# Mutating a nanobody against a DUF4890 domain-containing protein

The target is a DUF4890 domain-containing protein from Flavobacteriaceae.

Target sequence: MKKIVLILLVVVSFSTTTYGQSKWHEKQNNYFVEQAGKEFGLKNDQKKELKEKRMEMIMSFVNSNKALKNGELTKEQQKEKRREASKKFNSYFSQLVGKPYAEVEPFLKRMRDEIKNLK

Starting nanobody, numbered sequentially along the chain: EVQLVESGGGLVKPGGSLRLSCAASGFTVSDNPMFWFRQAPGKEREFVSAIGEGLSTRYADSVKGRFTISRDNAKNSLYLQMNSLRAEDTAVYYCVTDILRGGKYIDYWGQGTLVTVSS

Modelled complex:
Amino acid sequence: MKKIVLILLVVVSFSTTTYGQSKWHEKQNNYFVEQAGKEFGLKNDQKKELKEKRMEMIMSFVNSNKALKNGELTKEQQKEKRREASKKFNSYFSQLVGKPYAEVEPFLKRMRDEIKNLK
Amino acid sequence: EVQLVESGGGLVKPGGSLRLSCAASGFTVSDNPMFWFRQAPGKEREFVSAIGEGLSTRYADSVKGRFTISRDNAKNSLYLQMNSLRAEDTAVYYCVTDILRGGKYIDYWGQGTLVTVSS
């Protein structure tokens, strides 16, 4: 009896919160991957890897935001966590496309603007 | 100040091997993306290889299976092992990094080392 009730409560809570947030992040991430593939000529296996690596950065942002709201981080610590995640992704992206950061920075700036305006 | 000094270039016959070195100072090699680029006479610079965090590596298709990038954190140095060399590998080879300083990424390039593959 107790085990069945606990399982149902956990499943319901997890499903309603995680599902909505995942769809938004997946849409934005897919847009980035598609545009990068077009701009830098990425192969399908590279696009799959890029999708995963960028989702790692997105989840770092989500987790640092949650930690801030829960009082586990200060605002300054949350900003630092976000900078670290962005730096890690930018380094990875330069390596993936085989270009120094100066050559990928315009694309990254454009993506921030375009993704912000997605609906 | 950031410096990158390449060495190990020279004349080698087709099928031969060379190992290039890049001594870095003014930054930590393991904290930044490291690249090898090359420029053949009359051609544009092209990507050869990259190494990033966690020892992940990337290679241009033209060198996969023949070239191996590595680093030595204790010596703060980057290496490129070049095997099965071909005439098409003749170029000046450059060690490159991107460093975040003062909120800006700055690309640093070494002076280059000449590799000549000739009968």
């Amino acid at each position: 009896m107790k085990k069945i009730v606990l399982i149902l409560l956990v499943v319901v809570s997890f499903s309603t919160t995680t599902y909505g947030q995942s769809k938004w992040h997946e849409k934005q991430n897919n847009y980035f991957v598609e545009q990068a593939g077009k701009e830098f000529g990425l192969k399908n296996d590279q696009k799959k890897e890029l999708k995963e690596k960028r989702m790692e950065m997105i989840m770092s942002f989500v987790n640092s935001n949650k930690a801030l709201k829960n009082g586990e981080l200060t605002k300054e610590q949350q900003k630092e966590k976000r900078r670290e995640a962005s730096k890690k992704f930018n380094s990875y992206f330069s390596q993936l496309v085989g270009k120094p950061y100066a050559e990928v920075e315009p694309f990254l700036k454009r993506m921030r603007d375009e993704i912000k305006n997605l609906k | 100040e950031v410096q990158l000094v390449e060495s190990g270039g020279g004349l080698v016959k087709p099928g031969g091997s060379l190992r290039l070195s890049c001594a870095a100072s003014g930054f930590t090699v393991s904290d930044n993306p490291m690249f090898w680029f090359r420029q053949a006479p009359g051609k544009e610079r092209e990507f050869v290889s990259a190494i990033g965090e966690g020892l992940s590596t990337r290679y241009a298709d033209s060198v996969k299976g023949r070239f191996t990038i590595s680093r030595d954190n204790a010596k703060n140095s980057l290496y490129l092992q070049m095997n099965s060399l071909r005439a098409e590998d003749t170029a000046v080879y450059y060690c490159v990094t991107d460093i975040l300083r003062g909120g800006k990424y700055i690309d640093y390039w070494g002076q280059g080392t000449l590799v000549t593959v000739s009968s």

All structures here are computed, and every statement about binding is a prediction drawn from a modelled interface rather than a measurement.

## 1. P to Q at position 33

The binder's P33, in the CDR1 loop, rests against target S91 and Q95. Changing it to glutamine is predicted to boost binding, and this variant becomes the running best.

Q33 keeps the S91 contact and adds a hydrogen bond to target S94, while binder F35 trades target Q95 for P100. The gain may come from an amide that can reach a polar partner, or from the adjustment around it.

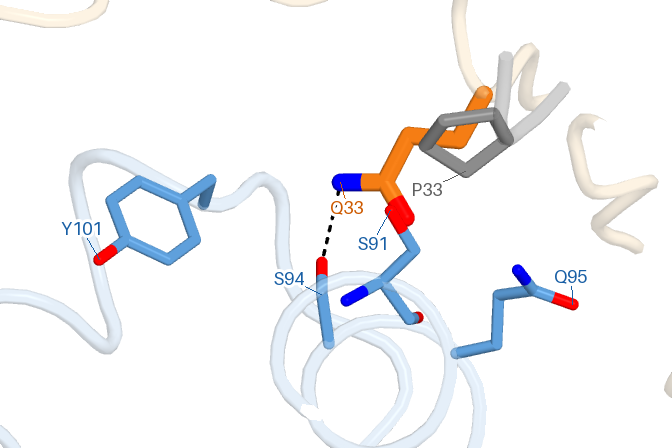
P to Q at position 33, with the old side chain in gray, the new one in orange and target S91, S94, Q95 and Y101 in blue. The close-ups each come from a single predicted structure, whose polar contacts are dashed; some don't hold up in repeat predictions, and the text doesn't count them.

## 2. G to K at position 52

G52, in the binder's CDR2, only grazes target Q95. Lysine here is strongly disfavored by the calculation, so glycine stays.

The model cannot place this variant on the target with confidence. One possibility is that the loop, as it sits in this design, has little room for a long side chain.

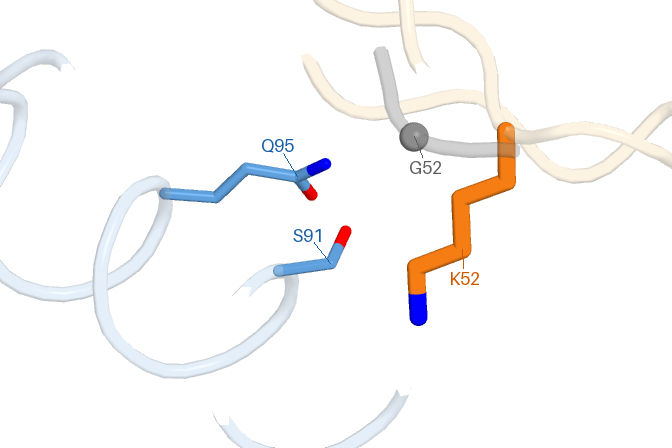
G to K at position 52, with target S91 and Q95.

## 3. G to F at position 52

The same binder glycine, at the edge of target Q95, now becomes phenylalanine. By the model, the variant is far less likely to bind, and it is dropped.

Again no reliable complex emerges. Since a charged and an aromatic residue fare alike, size or the loss of glycine's backbone freedom is a likelier cause than charge, at least in this background.

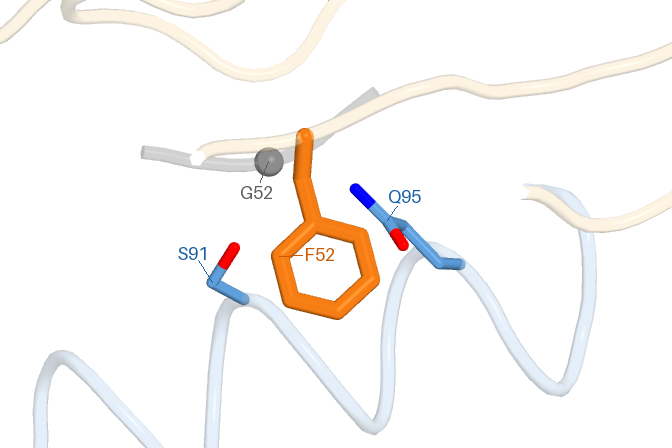
G to F at position 52, with target S91 and Q95.

## 4. F to S at position 35 and D to M at position 107

Binder F35, in CDR1, lies against target K99 and P100. Binder D107, in CDR3, also touches P100 and sits near the like-charged target E103. Together, the mutations are predicted to diminish binding sharply, and neither is kept.

There is no dependable structure to inspect. Losing the aromatic ring may outweigh any relief of charge repulsion, but the two effects cannot be separated.

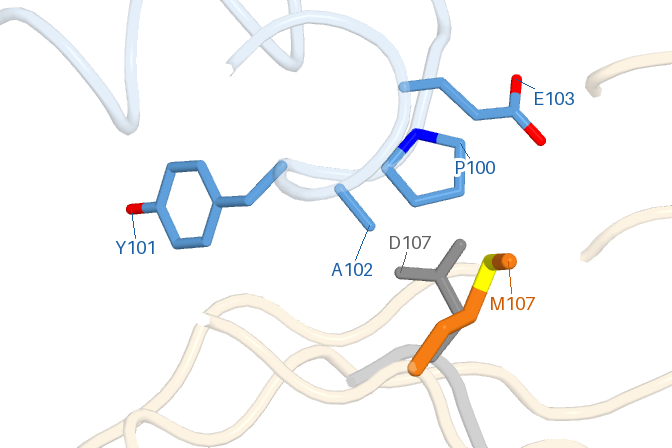
D to M at position 107, with target P100, Y101, A102 and E103.

## 5. S to P at position 56 and D to L at position 98

Binder S56, in CDR2, brushes target Q95. Binder D98, in CDR3, contacts target P100 and Y101 and hydrogen-bonds to the Y101 backbone. The calculation favors this pair, and both mutations join Q33 in the running best.

The nanobody shifts on the target. The P56 backbone hydrogen-bonds to Q95, and L98 settles against target N90 and Y101. Binder N32 gains a hydrogen bond to target K87, binder F37 reaches target G98, and binder F35 moves from target K99 and P100 to Q95. Q33 loses its bond to target S94. Proline may steady CDR2 while leucine offers the tyrosine ring a nonpolar neighbor, though neither can take the credit alone.

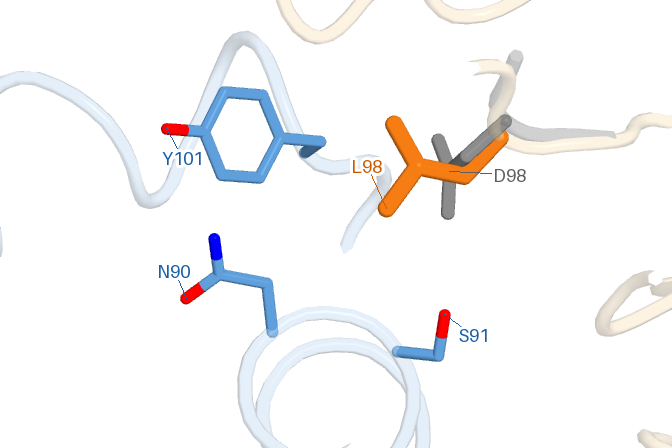
D to L at position 98, with the old binder laid onto the new pose beside target N90, S91 and Y101.

## 6. L to E at position 98

The binder's new L98 touches target N90 and Y101. Glutamate in its place is predicted to diminish binding greatly, so leucine remains.

E98 holds on to Y101 but not N90, and binder L55 picks up target K88. A carboxylate is costly to withdraw from water, and here it seems to find no partner that repays the cost.

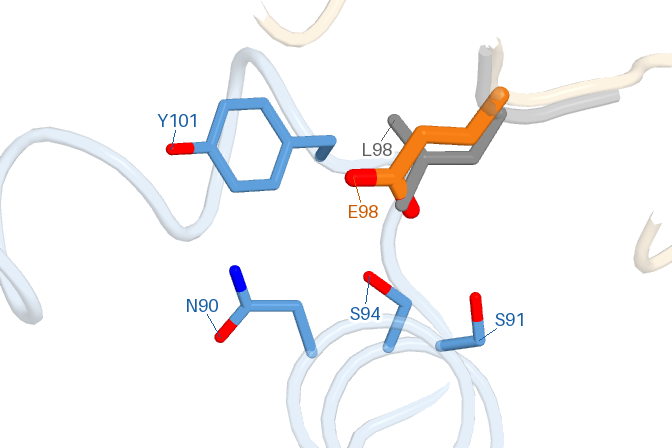
L to E at position 98, with target N90, S91, S94 and Y101.

## 7. N to Q at position 32 and L to E at position 98

Binder N32, in CDR1, hydrogen-bonds to target K87, while binder L98 leans on target N90 and Y101. The calculation heavily disfavors this variant, and the running best is unchanged.

No trustworthy binding arrangement is found. E98 alone already carries a large penalty in this background, so the result says little about the longer amide at position 32.

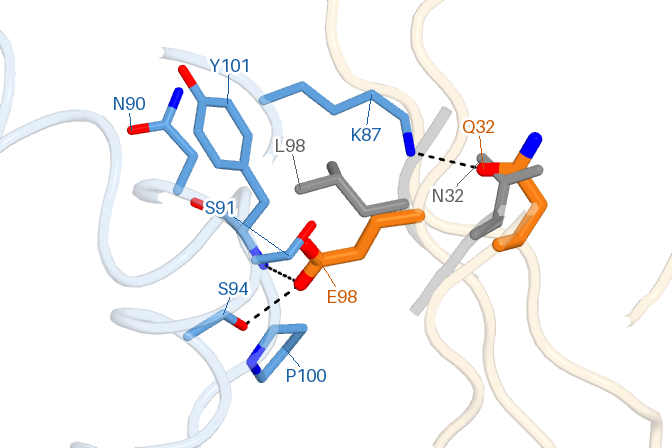
N to Q at position 32 and L to E at position 98, with target K87, N90, S91, S94, P100 and Y101.

## 8. A to T at position 50

The binder's small A50, in CDR2, sits against target Q95. With threonine, the nanobody is less likely to bind, by the model, and alanine is retained.

T50 touches the same residue, so the contacts do not explain the loss. A branched, partly polar side chain may simply fit less well than a methyl group.

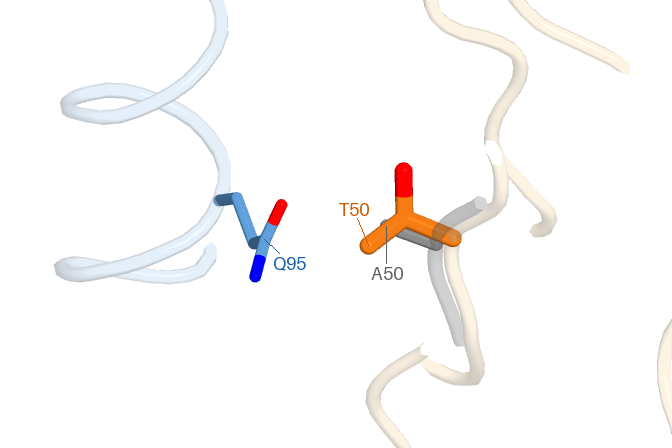
A to T at position 50, with target Q95.

## 9. Y to R at position 105

Binder Y105, in CDR3, lies across target K87, N90 and Y101 and hydrogen-bonds to the K87 backbone. Arginine is disfavored by the calculation and is not carried forward.

R105 keeps Y101 and finds a hydrogen bond to target S86, but gives up K87 and N90. The broad, rigid ring probably covers this patch better than a flexible, positively charged chain.

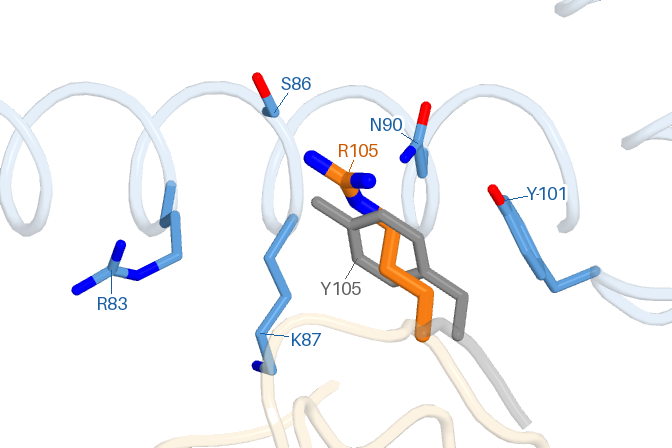
Y to R at position 105, with target R83, S86, K87, N90 and Y101.

## 10. R to N at position 58

Binder R58, in CDR2, forms a salt bridge with target E49, hydrogen-bonds to target Q95 and lies along Q95 and L96. The mutation is predicted to diminish binding, so arginine stays.

N58 retains only the packing against Q95, and binder Y105 loses touch with target N90. Asparagine is short and neutral, which likely leaves it without the reach or charge to engage E49.

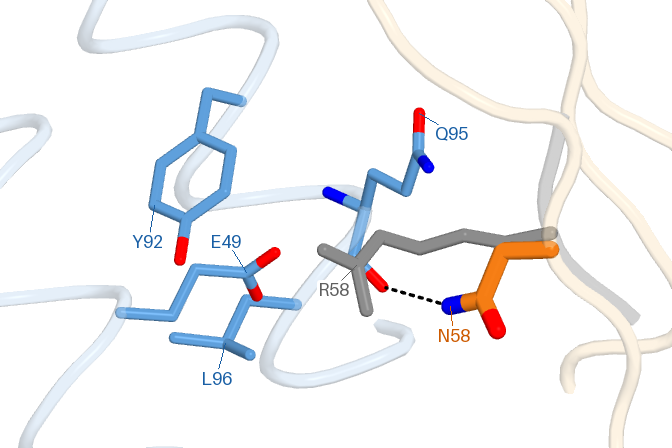
R to N at position 58, with target E49, Y92, Q95 and L96.

## 11. L to F at position 98

Binder L98, next to target N90 and Y101, is exchanged for a larger hydrophobic residue. The model finds this variant much less likely to bind, and it is set aside.

F98 touches both residues and adds target S91, while binder Y105 loses its packing on N90. The ring may crowd a patch that the two binder residues share. Touching more of the target does not guarantee a better fit.

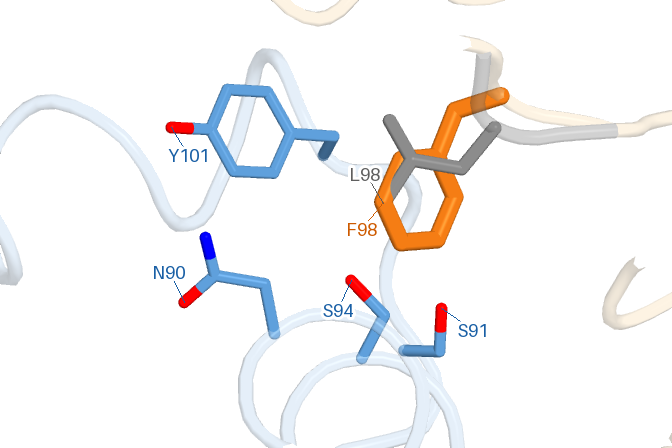
L to F at position 98, with target N90, S91, S94 and Y101.

## 12. F to W at position 35

In the running best, binder F35 rests on target S94 and Q95. The calculation disfavors tryptophan, and phenylalanine is kept.

W35 contacts S94 but no longer Q95. The larger ring system probably cannot lie the same way against this stretch of helix.

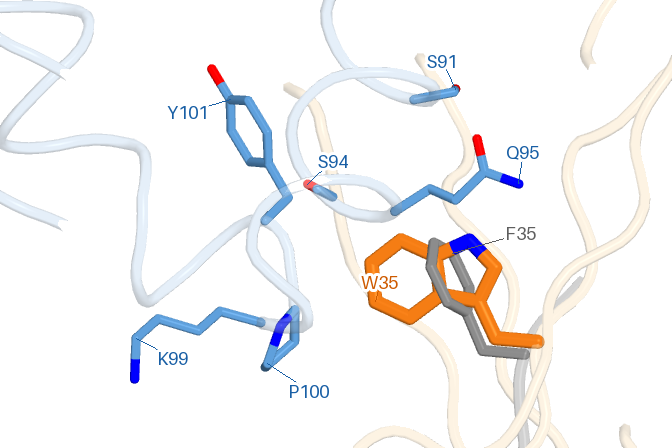
F to W at position 35, with target S91, S94, Q95, K99, P100 and Y101.

## 13. G to K at position 52 and L to E at position 98

Binder G52 now has no persistent target contact, and binder L98 meets target N90 and Y101. Predicted binding is essentially unchanged by the pair, and the running best stands.

K52 reaches target S91, and E98 hydrogen-bonds to the Y101 backbone. Binder Q33 bonds to the S91 backbone, and binder L55 gains target K88 and S91. In exchange, binder N32 and Y105 lose their hydrogen bonds to target K87, and binder F35 leaves target Q95.

Each mutation is strongly disfavored when tried alone, although lysine's earlier test precedes the shift in pose. Here K52 appears to offset E98 by supporting a different set of contacts, showing that effects need not add up.

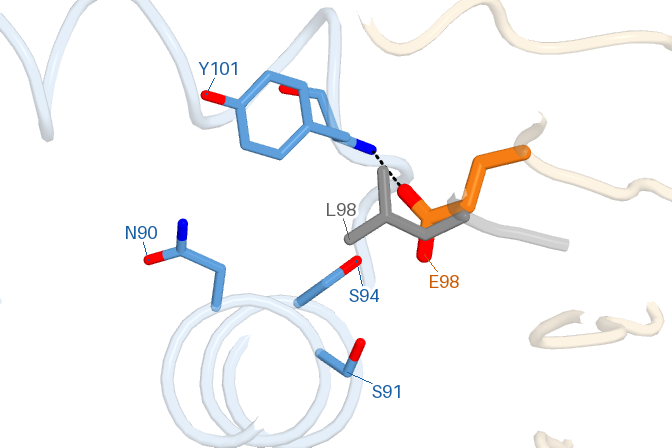
L to E at position 98, with target N90, S91, S94 and Y101.

## 14. L to E at position 98 and I to V at position 106

Binder L98 contacts target N90 and Y101, whereas I106, also in the binder's CDR3, has no lasting contact. This combination is predicted to diminish binding severely and is discarded.

E98 touches Y101 and hydrogen-bonds to its backbone and to target S94, while V106 stays off the target. Binder Q33 gains a bond to the target S91 backbone, but the bonds to target K87 and the contact of binder F35 with target Q95 disappear again. The new hydrogen bonds apparently do not make up for these losses and the removal of leucine.

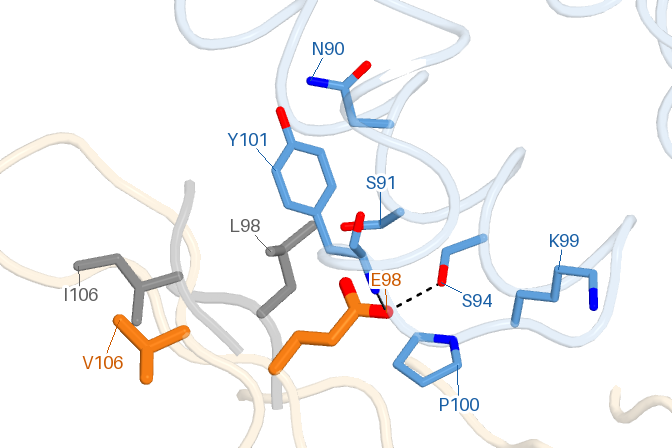
L to E at position 98 and I to V at position 106, with target N90, S91, S94, K99, P100 and Y101.

## 15. G to K at position 54 and L to G at position 98

Binder G54, in CDR2, makes no regular contact, while binder L98 sits against target N90 and Y101. The variant is less likely to bind, by the model, and neither mutation is adopted.

K54 finds no steady partner, and G98 hardly reaches Y101. Binder Q33 and L55 gain contacts with target S91, and binder D107 with target A102, but the bonds to target K87 and binder F35's contact with target Q95 are lost. Missing leucine packing is a plausible cause, though K54 could contribute.

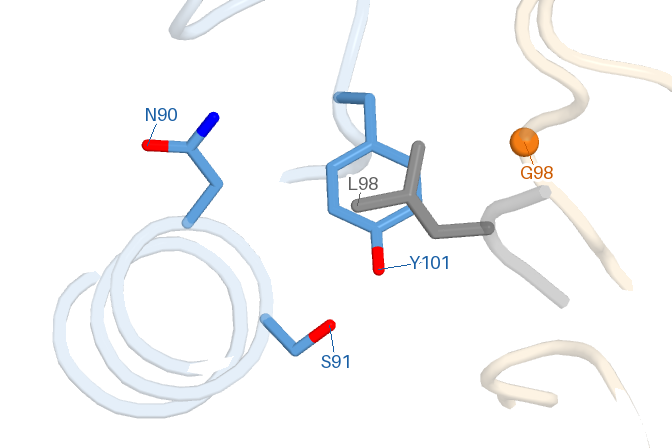
L to G at position 98, with target N90, S91 and Y101.

## 16. L to R at position 55

Binder L55, in CDR2, leans on target Y92. The calculation is about neutral toward arginine, so leucine stays.

R55 keeps Y92 and adds target Q95, but comes near the positive charge of target K53. Binder Y105 switches its hydrogen bond from the backbone of target K87 to that of R83 and loses its packing on N90. The gains and costs may roughly cancel.

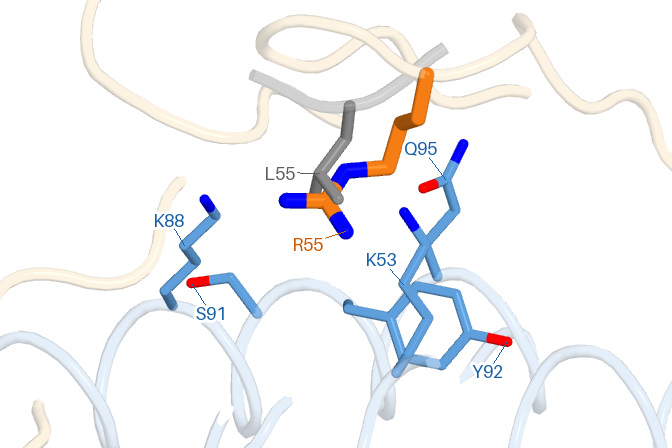
L to R at position 55, with target K53, K88, S91, Y92 and Q95.

## 17. L to E at position 100

Binder L100, in CDR3, lies against target K87. Glutamate here is predicted to boost binding, and the variant becomes the running best.

E100 still touches K87, while binder L98 loses its contact with target N90. No salt bridge appears, so the contacts alone do not explain the gain. A negative charge plausibly suits the positive neighborhood of target K87 and R83.

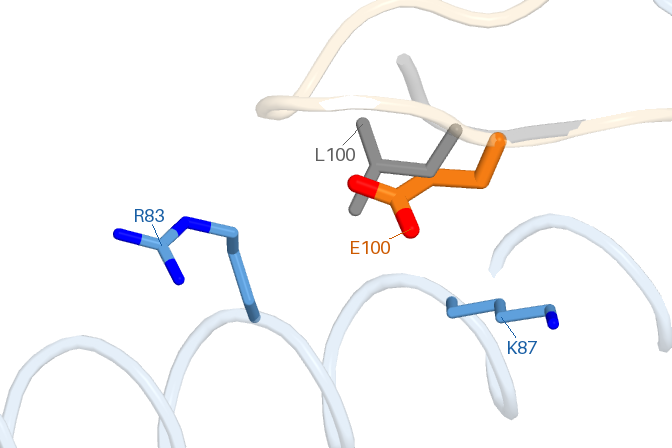
L to E at position 100, with target R83 and K87.

## 18. L to E at position 98

With E100 in the binder, its L98 touches only target Y101. The mutation is disfavored by the calculation, and leucine is retained.

E98 keeps Y101 and hydrogen-bonds to target S94. That bond probably does not repay the cost of partly burying a charge.

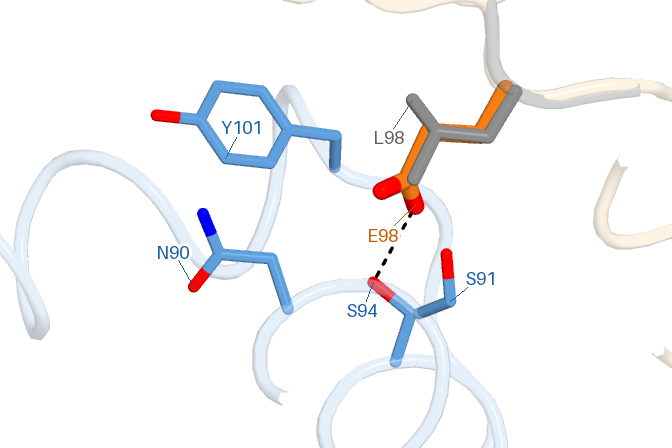
L to E at position 98, with target N90, S91, S94 and Y101.

## 19. G to R at position 52 and Y to H at position 105

Binder G52 has no stable contact. Binder Y105 covers target K87, N90 and Y101, with hydrogen bonds to N90 and the K87 backbone. The pair is predicted to diminish binding and is not kept.

R52 reaches target S91. H105 preserves the packing and the N90 bond but loses the bond to K87. Histidine may be too short to span that distance, although its effect is not isolated from that of R52.

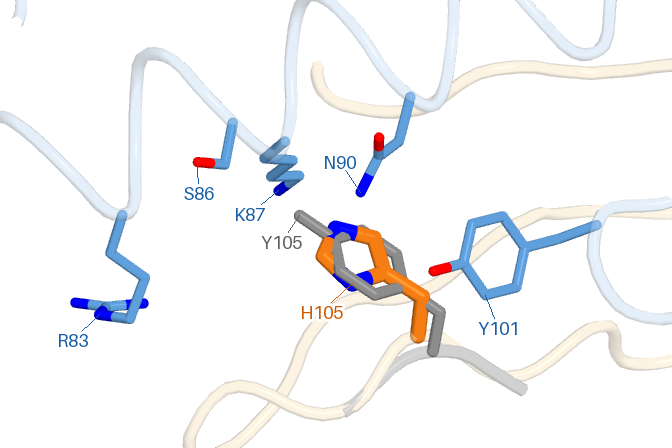
Y to H at position 105, with target R83, S86, K87, N90 and Y101.

## The final design

The overall best is variant 17, which carries P to Q at position 33, S to P at position 56, D to L at position 98 and L to E at position 100. The calculation strongly favors it over the start, with moderate confidence in the modelled interface.

Final sequence: EVQLVESGGGLVKPGGSLRLSCAASGFTVSDNQMFWFRQAPGKEREFVSAIGEGLPTRYADSVKGRFTISRDNAKNSLYLQMNSLRAEDTAVYYCVTLIERGGKYIDYWGQGTLVTVSS

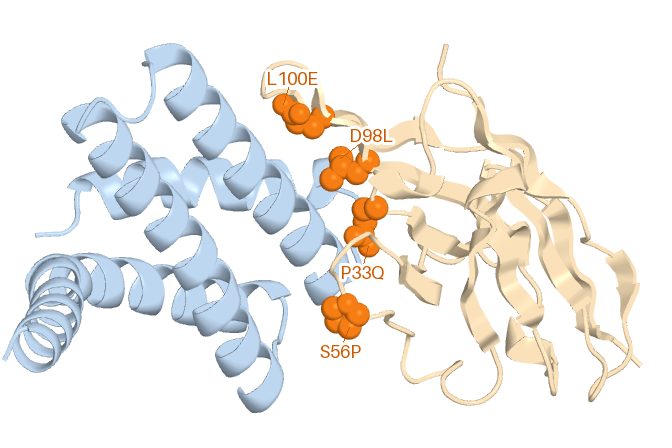
The whole final complex, with the target in pale blue, the binder in pale orange and the side chains that differ from the start as orange spheres.

## What this target wants from a binder

The predictions favor a binder that covers the target's helical stretch from K87 to L96 and continues over the following loop to Y101 and A102.

In the binder's CDR3, they favor a medium-sized nonpolar leucine at 98 against target Y101, a tyrosine at 105 that both packs and hydrogen-bonds at target K87 and N90, and an acidic residue at 100 beside K87. Around target Q95, they favor binder phenylalanine at 35, a small alanine at 50 and an arginine at 58 that also reaches target E49. Glutamine is preferred to proline at binder position 33, beside target S91, while proline at 56 is supported only in combination with L98. Binder framework residues F37, F47 and W109 cover the target's G98 to P100 loop, but no variant tests them.

The predictions argue against enlarging binder positions 35 and 50, replacing R58 with a short neutral residue, or putting arginine at 105. At 98, phenylalanine is disfavored, as is glutamate except alongside K52, where it only breaks even. Bulky residues at 52 give no variant that beats the running best, so glycine remains the safer predicted choice.